Target, a carrier domain-containing protein from Streptomyces: MESEVEAVAARVVGIVGEVLGERDVPVGEHFQDLGGSSLQAIRICARVRKELGVKAAPEALFESDTVGEFSAALARAVDRA

Starting antibody Fv: VH: EVQLVESGGGLVQPGRSLRLSCAASGFTFSGYLMHWVRQAPGKGLEWVSGIFPEENYAGYADSVKGRFTISRDNAKNSLYLQMNSLRAEDTALYYCAKIYDIYNPNDTPEDVWGQGTMVTVSS VL: DIQMTQSPSSVSASVGDRVTITCRATQGVRYGVAWYQQKPGKAPKLLIYAASSLQSGVPSRFSGSGSGTDFTLTISSLQPEDFATYYCQQQKFLPLTFGGGTKVEIK

Computed backbone of the complex, before any changes:
């Protein structure tokens, strides 16, 4: 249960890293501070929906305090779906 | 040859609607973020809207949000702009464009622009 | 939304002159700026992408510089075919936004 949620959150972070071209995303950082663009946020959300079946608003990447917070919120949404 | 051709412009009264079309050829239309950019007579360029191939996510300029809807038909290599509740300030030459997306590693540094289609909103 | 303040709005120059055009973004866009040239009756032409990268087929007298909020297009030695209007565009954040344009005219 919790480890499955943690695994999903890690996959979301992995998607963020793949789109940004970053191997090791610092999950405690804001998406904008990592150089994230609106265009990249949209691509991350599209991949999350395709791979994990959860719709995410691209705005949530900018509104979340950190990439980790965004990822954890999505992982909980996947668990409920 | 790589080409974008716009159509559907014309003279309309305020409050009416128009639908613009853009036909693409010579490139893989379905893989690219596509844009509408307008230019009022004697004025500068204004980005209007863009639509991503992923999930057909769309963005809009604040001046058109809620009134204009961008869409695409990948089977027909076509881009559309539905313009409702037209206003005099929407009068412009409307370009269809593929703009190089520096944040997409699958894109190459090339733009494609059409010749534009003129929309005139006047009583 | 990010506003791009472009200056000057026009410049009168002679063939051979060095012309400098600036754009300032209201928020940092790193290298997410393109420069366009537009001649009357024509669609815009991409000159510079990613702030400083020269588009294929564009003469080397054109150069771009800057990052973050302050960006510059330079024409090192103006040629007759360079009399046109120039626009910057930030491309990092939706809505994408153009500068107001700079008309380069013959003196």
């Amino acid at each position: 249960m919790e480890s499955e949620v943690e695994a999903v959150a890690a996959r979301v972070v992995g998607i963020v890293g793949e789109v940004l071209g970053e191997r090791d995303v610092p999950v405690g950082e804001h998406f904008q501070d990592l150089g994230g663009s609106s265009l990249q946020a949209i691509r991350i959300c599209a991949r999350v929906r395709k791979e994990l079946g959860v719709k995410a608003a691209p705005e949530a990447l900018f509104e979340s305090d950190t990439v980790g917070e965004f990822s954890a919120a999505l992982a909980r949404a996947v668990d409920r779906a | 040859e790589v080409q974008l051709v716009e159509s559907g412009g014309g003279l309309v009264q305020p409050g009416r609607s128009l639908r613009l079309s853009c036909a693409a050829s010579g490139f893989t239309f379905s893989g690219y973020l596509m844009h509408w950019v307008r230019q009022a007579p004697g004025k500068g360029l204004e980005w209007v809207s863009g639509i991503f191939p992923e999930e057909n996510y769309a963005g809009y300029a604040d001046s058109v949000k809620g009134r204009f809807t961008i869409s695409r038909d990948n089977a027909k290599n076509s881009l559309y702009l539905q313009m409702n509740s037209l206003r005099a300030e929407d009068t412009a030459l409307y370009y269809c464009a593929k703009i190089y997306d520096i944040y997409n590693p699958n894109d190459t540094p090339e733009d494609v622009w059409g010749q534009g289609t003129m929309v005139t909103v006047s009583s | 939304d990010i506003q791009m303040t472009q200056s000057p709005s026009s410049v009168s120059a002679s063939v051979g002159d060095r012309v400098t055009i600036t754009c300032r973004a209201t928020q940092g866009v790193r290298y997410g700026v393109a420069w366009y040239q537009q001649k009357p009756g024509k669609a815009p032409k991409l000159l510079i992408y990613a702030a400083s990268s020269l588009q294929s087929g564009v003469p080397s007298r054109f150069s771009g510089s800057g990052s973050g909020t302050d960006f510059t297009l330079t024409i090192s030695s103006l040629q007759p075919e360079d009399f046109a209007t120039y626009y910057c565009q930030q491309q990092k954040f939706l809505p994408l936004t153009f500068g107001g344009g700079t008309k380069v005219e013959i003196k």

The site covered the target's G35–S37 loop, the helical stretch from S38 to R49, and nearby Q32, P58, E59 and F62. Numbering is sequential along each chain rather than following an antibody scheme. All structures and effects here were model predictions, with no experiments behind them. Each round made one edit to the reference, meaning the leading design at that point.

Round 1, heavy-chain F52L in CDR-H2, was predicted to weaken binding. Phenylalanine had rested against target L39, I42 and R43. Leucine no longer reached L39, and heavy-chain E54 lost contact with target A46. The broad ring probably covered this helix face better, so F52 stayed.

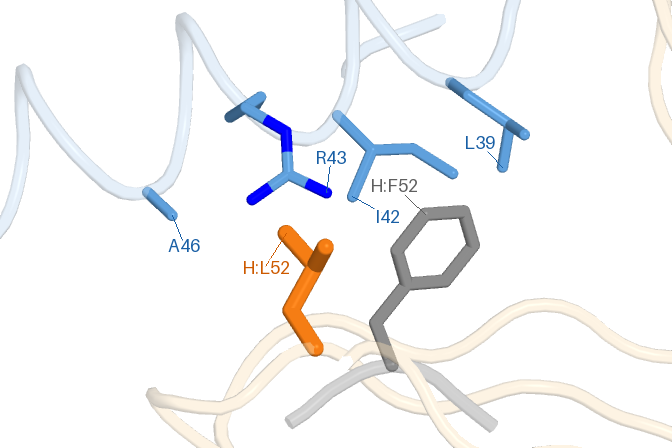
Heavy-chain F52L with target L39, I42, R43 and A46, showing the old side chain in gray, the new one in orange and the target's residues in blue. Here and below, any dashes link polar atoms that lie close in one sampled model; the text counts only contacts that most of the models share.

Round 2, heavy-chain L33N in CDR-H1, was predicted to boost binding. Asparagine only grazed target L39, where leucine had packed, but heavy-chain D101 gained contact with L39 and heavy-chain E54 with target R43. The benefit may have come from letting those neighbours settle closer. N33 entered the reference.

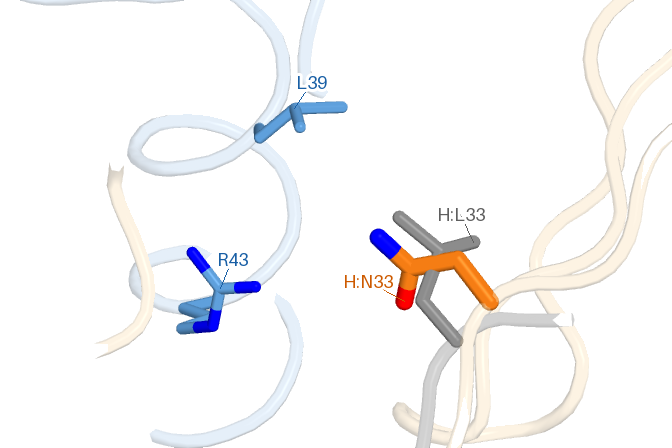
Heavy-chain L33N with target L39 and R43.

In round 3, heavy-chain E54T in CDR-H2 was predicted to diminish binding. Glutamate had lain along target I42, R43 and A46, forming a salt bridge with R43. Short, uncharged threonine merely brushed A46, and the salt bridge from heavy-chain E55 to target R49 vanished too. Reach and negative charge both seemed useful here, and E54 was kept.

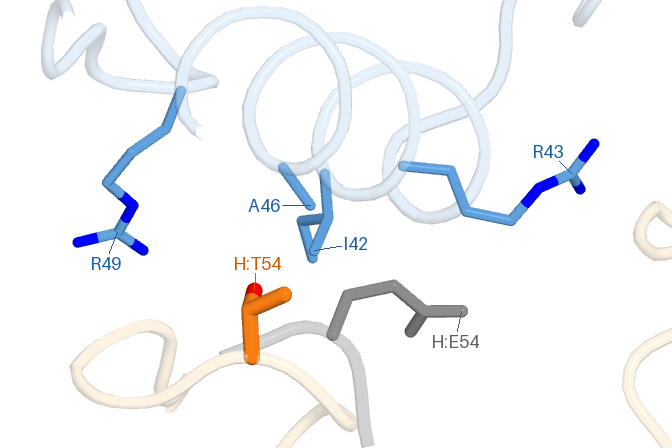
Heavy-chain E54T with target I42, R43, A46 and R49.

Round 4 tried heavy-chain Y57E in CDR-H2, which was predicted to weaken binding sharply. Tyrosine had covered target I42 and P58 and hydrogen-bonded to E59. With glutamate, the complex could not be modelled reliably. A charge likely suited neither the nonpolar patch nor its acidic neighbour, and the edit was dropped.

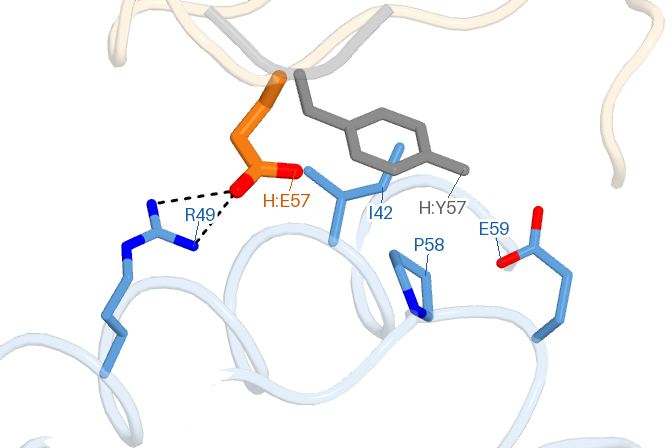
Heavy-chain Y57E with target I42, R49, P58 and E59.

Round 5, heavy-chain N104Y in CDR-H3, was predicted to diminish binding greatly. Both side chains leaned on target R43, so the contacts did not explain the loss, though the ring may have been too bulky for the loop. N104 stayed.

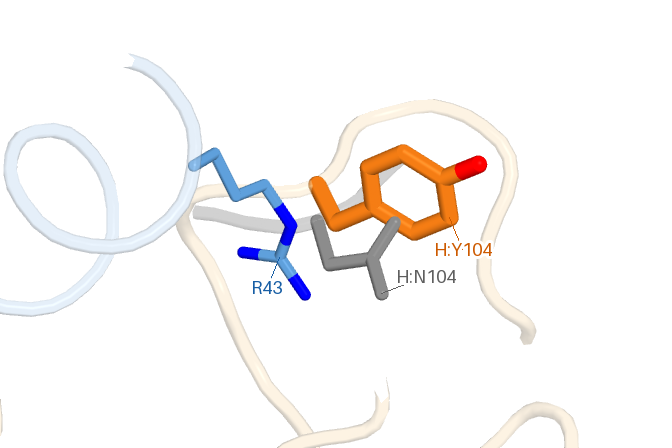
Heavy-chain N104Y with target R43.

For round 6, light-chain Q27L in CDR-L1 left predicted binding about the same. Either residue only skimmed target Q32, suggesting a peripheral position with little surface for leucine to bury. The reference kept Q27.

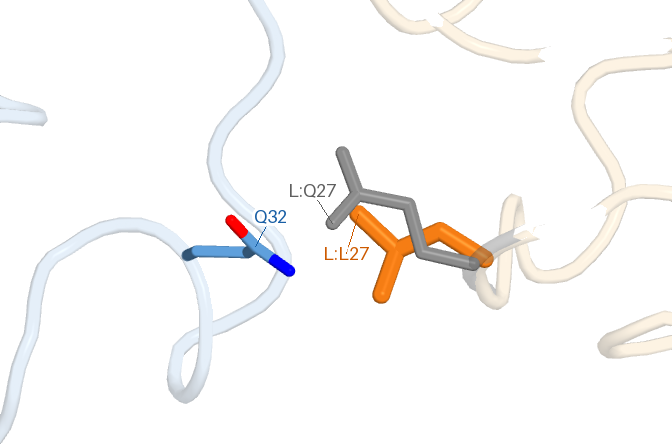
Light-chain Q27L with target Q32.

Round 7, light-chain L94S in CDR-L3, was predicted to weaken binding severely. Leucine had nestled against target S38 and L39 while its backbone hydrogen-bonded to S38. The serine variant gave no trustworthy binding pose. Serine has the same backbone groups, so the nonpolar side chain was probably what held the loop in place. L94 remained.

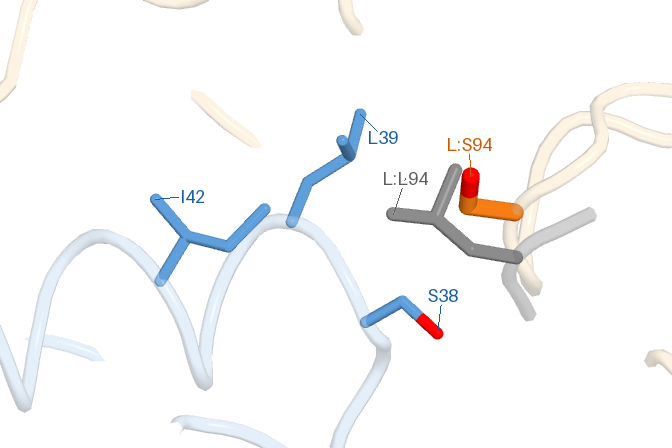
Light-chain L94S with target S38, L39 and I42.

In round 8, heavy-chain E55D in CDR-H2 was predicted to strengthen binding. Both acids touched target A46 and formed a salt bridge with R49, so the contacts did not show why. The shorter aspartate may have made that pairing at less cost in flexibility. D55 was carried forward.

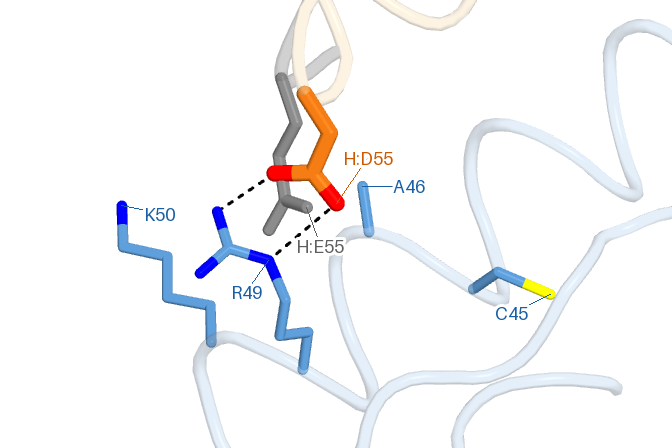
Heavy-chain E55D with target C45, A46, R49 and K50.

Round 9 tried light-chain K92L in CDR-L3, which was predicted to diminish binding. Leucine kept the contact with target S37 and the main-chain hydrogen bond with S38, but could not replace lysine's hydrogen bond to the G35 backbone. Light-chain R30 also lost its bond to the backbone of target D33. This loop appeared to prefer a polar partner, and the edit was discarded.

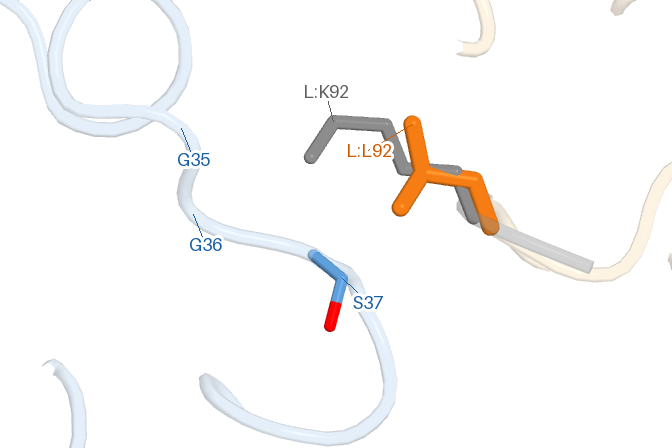
Light-chain K92L with target G35, G36 and S37.

Round 10, heavy-chain Y103T in CDR-H3, was predicted to weaken binding. Tyrosine had spanned target S37 and Q40, with its backbone hydrogen-bonded to R43. Threonine kept the Q40 and R43 interactions and added a hydrogen bond to R43, but lost S37. That bond apparently did not make up for the ring, so Y103 stayed.

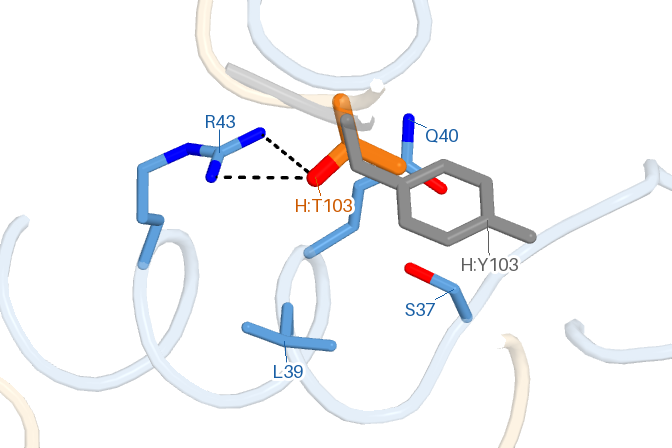
Heavy-chain Y103T with target S37, L39, Q40 and R43.

In round 11, heavy-chain Y103Q was predicted to weaken binding substantially. Glutamine kept the backbone bond to target R43 and both touched and hydrogen-bonded to Q40, while light-chain Q27 gained a bond to target Q32. Yet S37 was again uncovered, suggesting that aromatic coverage mattered more than added hydrogen bonds. The contacts did not explain why the loss was so large, and tyrosine was retained.

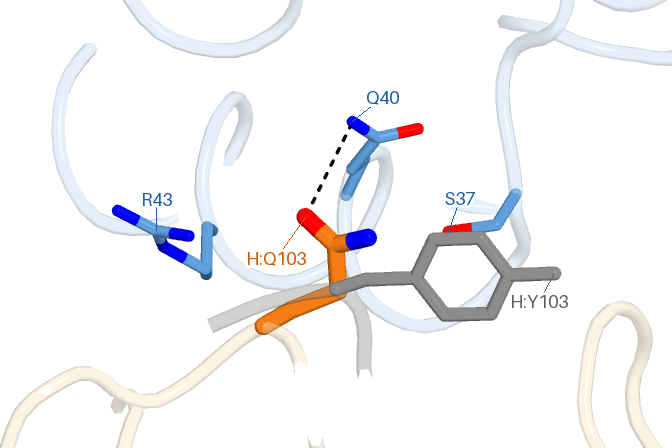
Heavy-chain Y103Q with target S37, Q40 and R43.

Round 12, light-chain L96F in CDR-L3, was predicted to boost binding. Leucine had made no lasting contact with the target, whereas phenylalanine reached target L39. The larger ring plausibly filled a gap beside that nonpolar side chain. F96 joined the reference.

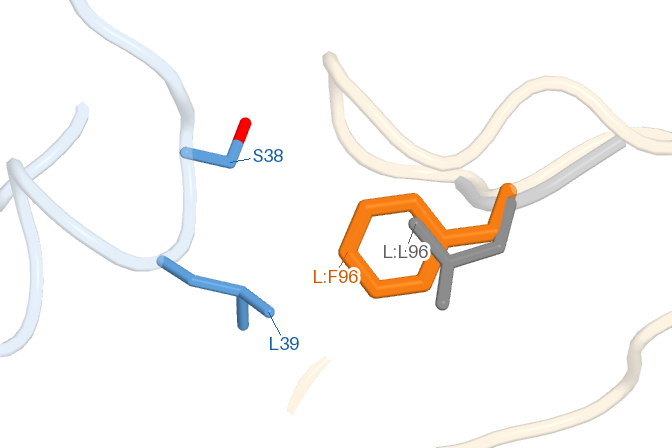
Light-chain L96F with target S38 and L39.

Round 13 tried heavy-chain Y57G in CDR-H2, which was predicted to diminish binding drastically. Glycine gave up tyrosine's contacts with target I42, P58 and E59. Heavy-chain N56 picked up target I42 and A46, but heavy-chain E54 lost I42, R43 and A46. Together with Y57E, this suggested that the ring both covered the target and supported its own loop. Y57 stayed.

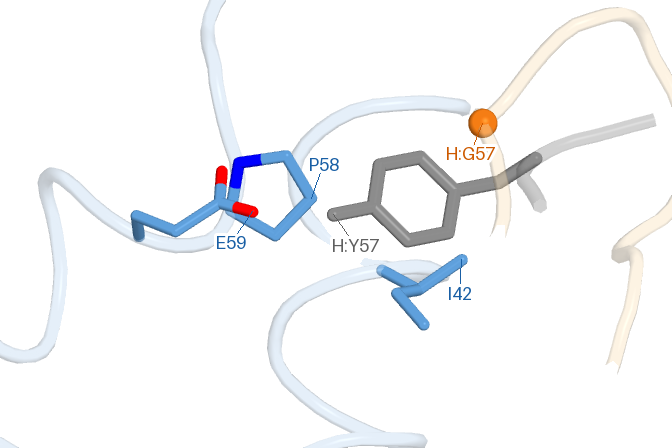
Heavy-chain Y57G with target I42, P58 and E59.

In round 14, light-chain K92H in CDR-L3 was predicted to strengthen binding. Histidine hydrogen-bonded to the backbone of target G36 instead of G35 and preserved the S37 and S38 interactions. Light-chain R30 switched its backbone partner from target D33 to G35, and heavy-chain Y103 gained target L39. A compact polar ring seemed to fit this loop better than flexible lysine, and H92 was adopted.

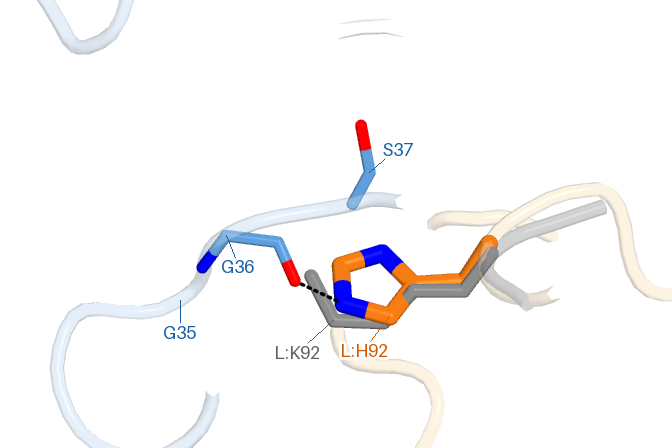
Light-chain K92H with target G35, G36 and S37.

Round 15, heavy-chain N104Q in CDR-H3, made little difference to predicted binding. Glutamine only just reached target R43, against which asparagine had rested. That contact probably contributed little, with the position tolerating either amide although not tyrosine. N104 was kept.

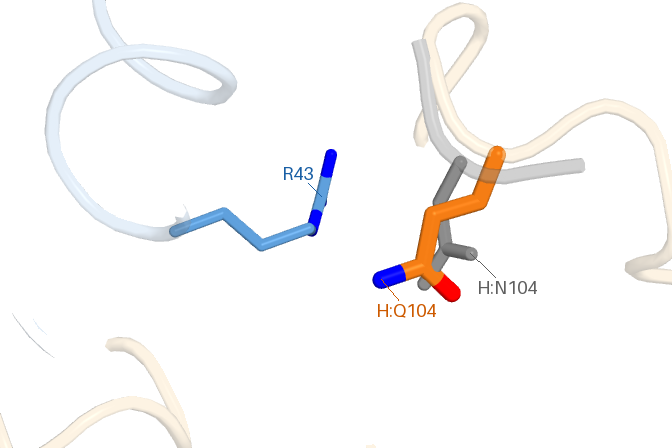
Heavy-chain N104Q with target R43.

For round 16, heavy-chain D101E in CDR-H3 was predicted to diminish binding. Both acids sat against target L39, leaving the cause unclear. The extra methylene may have crowded the site or misplaced the charge. D101 remained.

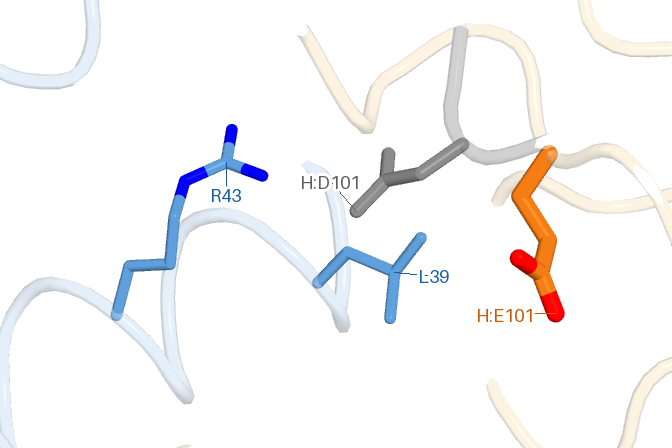
Heavy-chain D101E with target L39 and R43.

Round 17, light-chain R30G in CDR-L1, left predicted binding essentially unchanged. Arginine had touched target G35 and hydrogen-bonded to its backbone, while glycine made no persistent contact. A flexible side chain at the rim may pay about as much in ordering and desolvation as it gains. The reference kept R30.

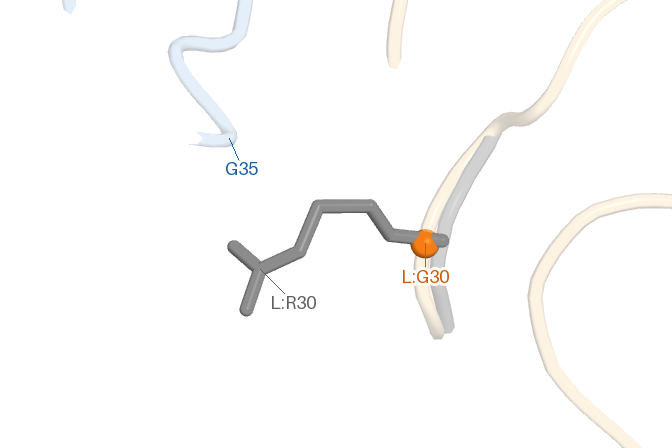
Light-chain R30G with target G35.

In round 18, light-chain H92S in CDR-L3 was predicted to weaken binding. Serine kept the main-chain bond with target S38 but lost the G36 hydrogen bond and the S37 contact. Taken with leucine's result, this implied that the position needed both polarity and reach. H92 stayed.

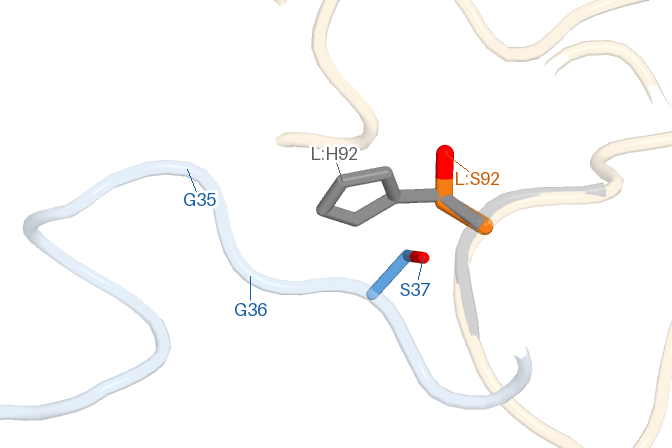
Light-chain H92S with target G35, G36 and S37.

The best design overall combined heavy-chain L33N and E55D with light-chain L96F and K92H. It was predicted to bind far more strongly than the starting Fv, with a confidently modelled interface.

Final Fv: VH: EVQLVESGGGLVQPGRSLRLSCAASGFTFSGYNMHWVRQAPGKGLEWVSGIFPEDNYAGYADSVKGRFTISRDNAKNSLYLQMNSLRAEDTALYYCAKIYDIYNPNDTPEDVWGQGTMVTVSS VL: DIQMTQSPSSVSASVGDRVTITCRATQGVRYGVAWYQQKPGKAPKLLIYAASSLQSGVPSRFSGSGSGTDFTLTISSLQPEDFATYYCQQQHFLPFTFGGGTKVEIK

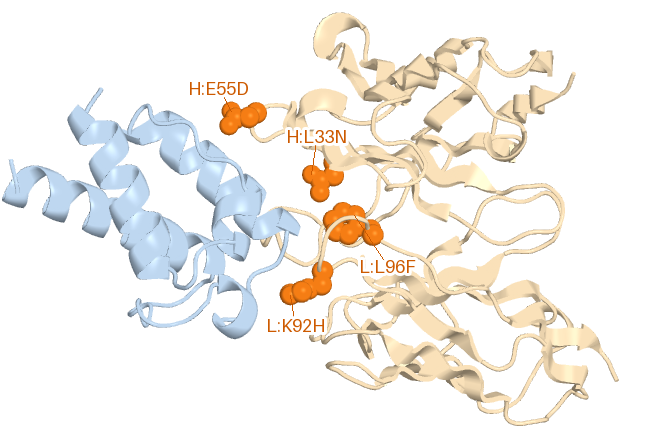
The whole final complex, with the target in pale blue, the binder in pale orange and side chains that differ from the start as orange spheres.

For this target, the predictions favored aromatic coverage of the helical surface: heavy-chain F52 and light-chain F96 at target L39, heavy-chain Y57 across target I42 and P58, and heavy-chain Y103 over target S37, L39 and Q40. Light-chain L94 supplied a nonpolar anchor at target S38. Light-chain F93 lay against target Q32 and F62, but was never varied.

The favored polar choices were specific in length: glutamate at heavy-chain 54 beside target R43, aspartate at heavy-chain 55 for target R49, and asparagine and aspartate at heavy-chain 33 and 101. The target's glycine loop was best served by histidine at light-chain 92, which could both lie against it and hydrogen-bond to its backbone.

The predictions argued against shrinking the aromatic or leucine anchors, putting an acid at heavy-chain 57, adding a bulky ring at heavy-chain 104, or trading the heavy-chain Y103 ring for extra hydrogen bonds. Light-chain 27 and 30 tolerated the edits tried and looked like the freest positions.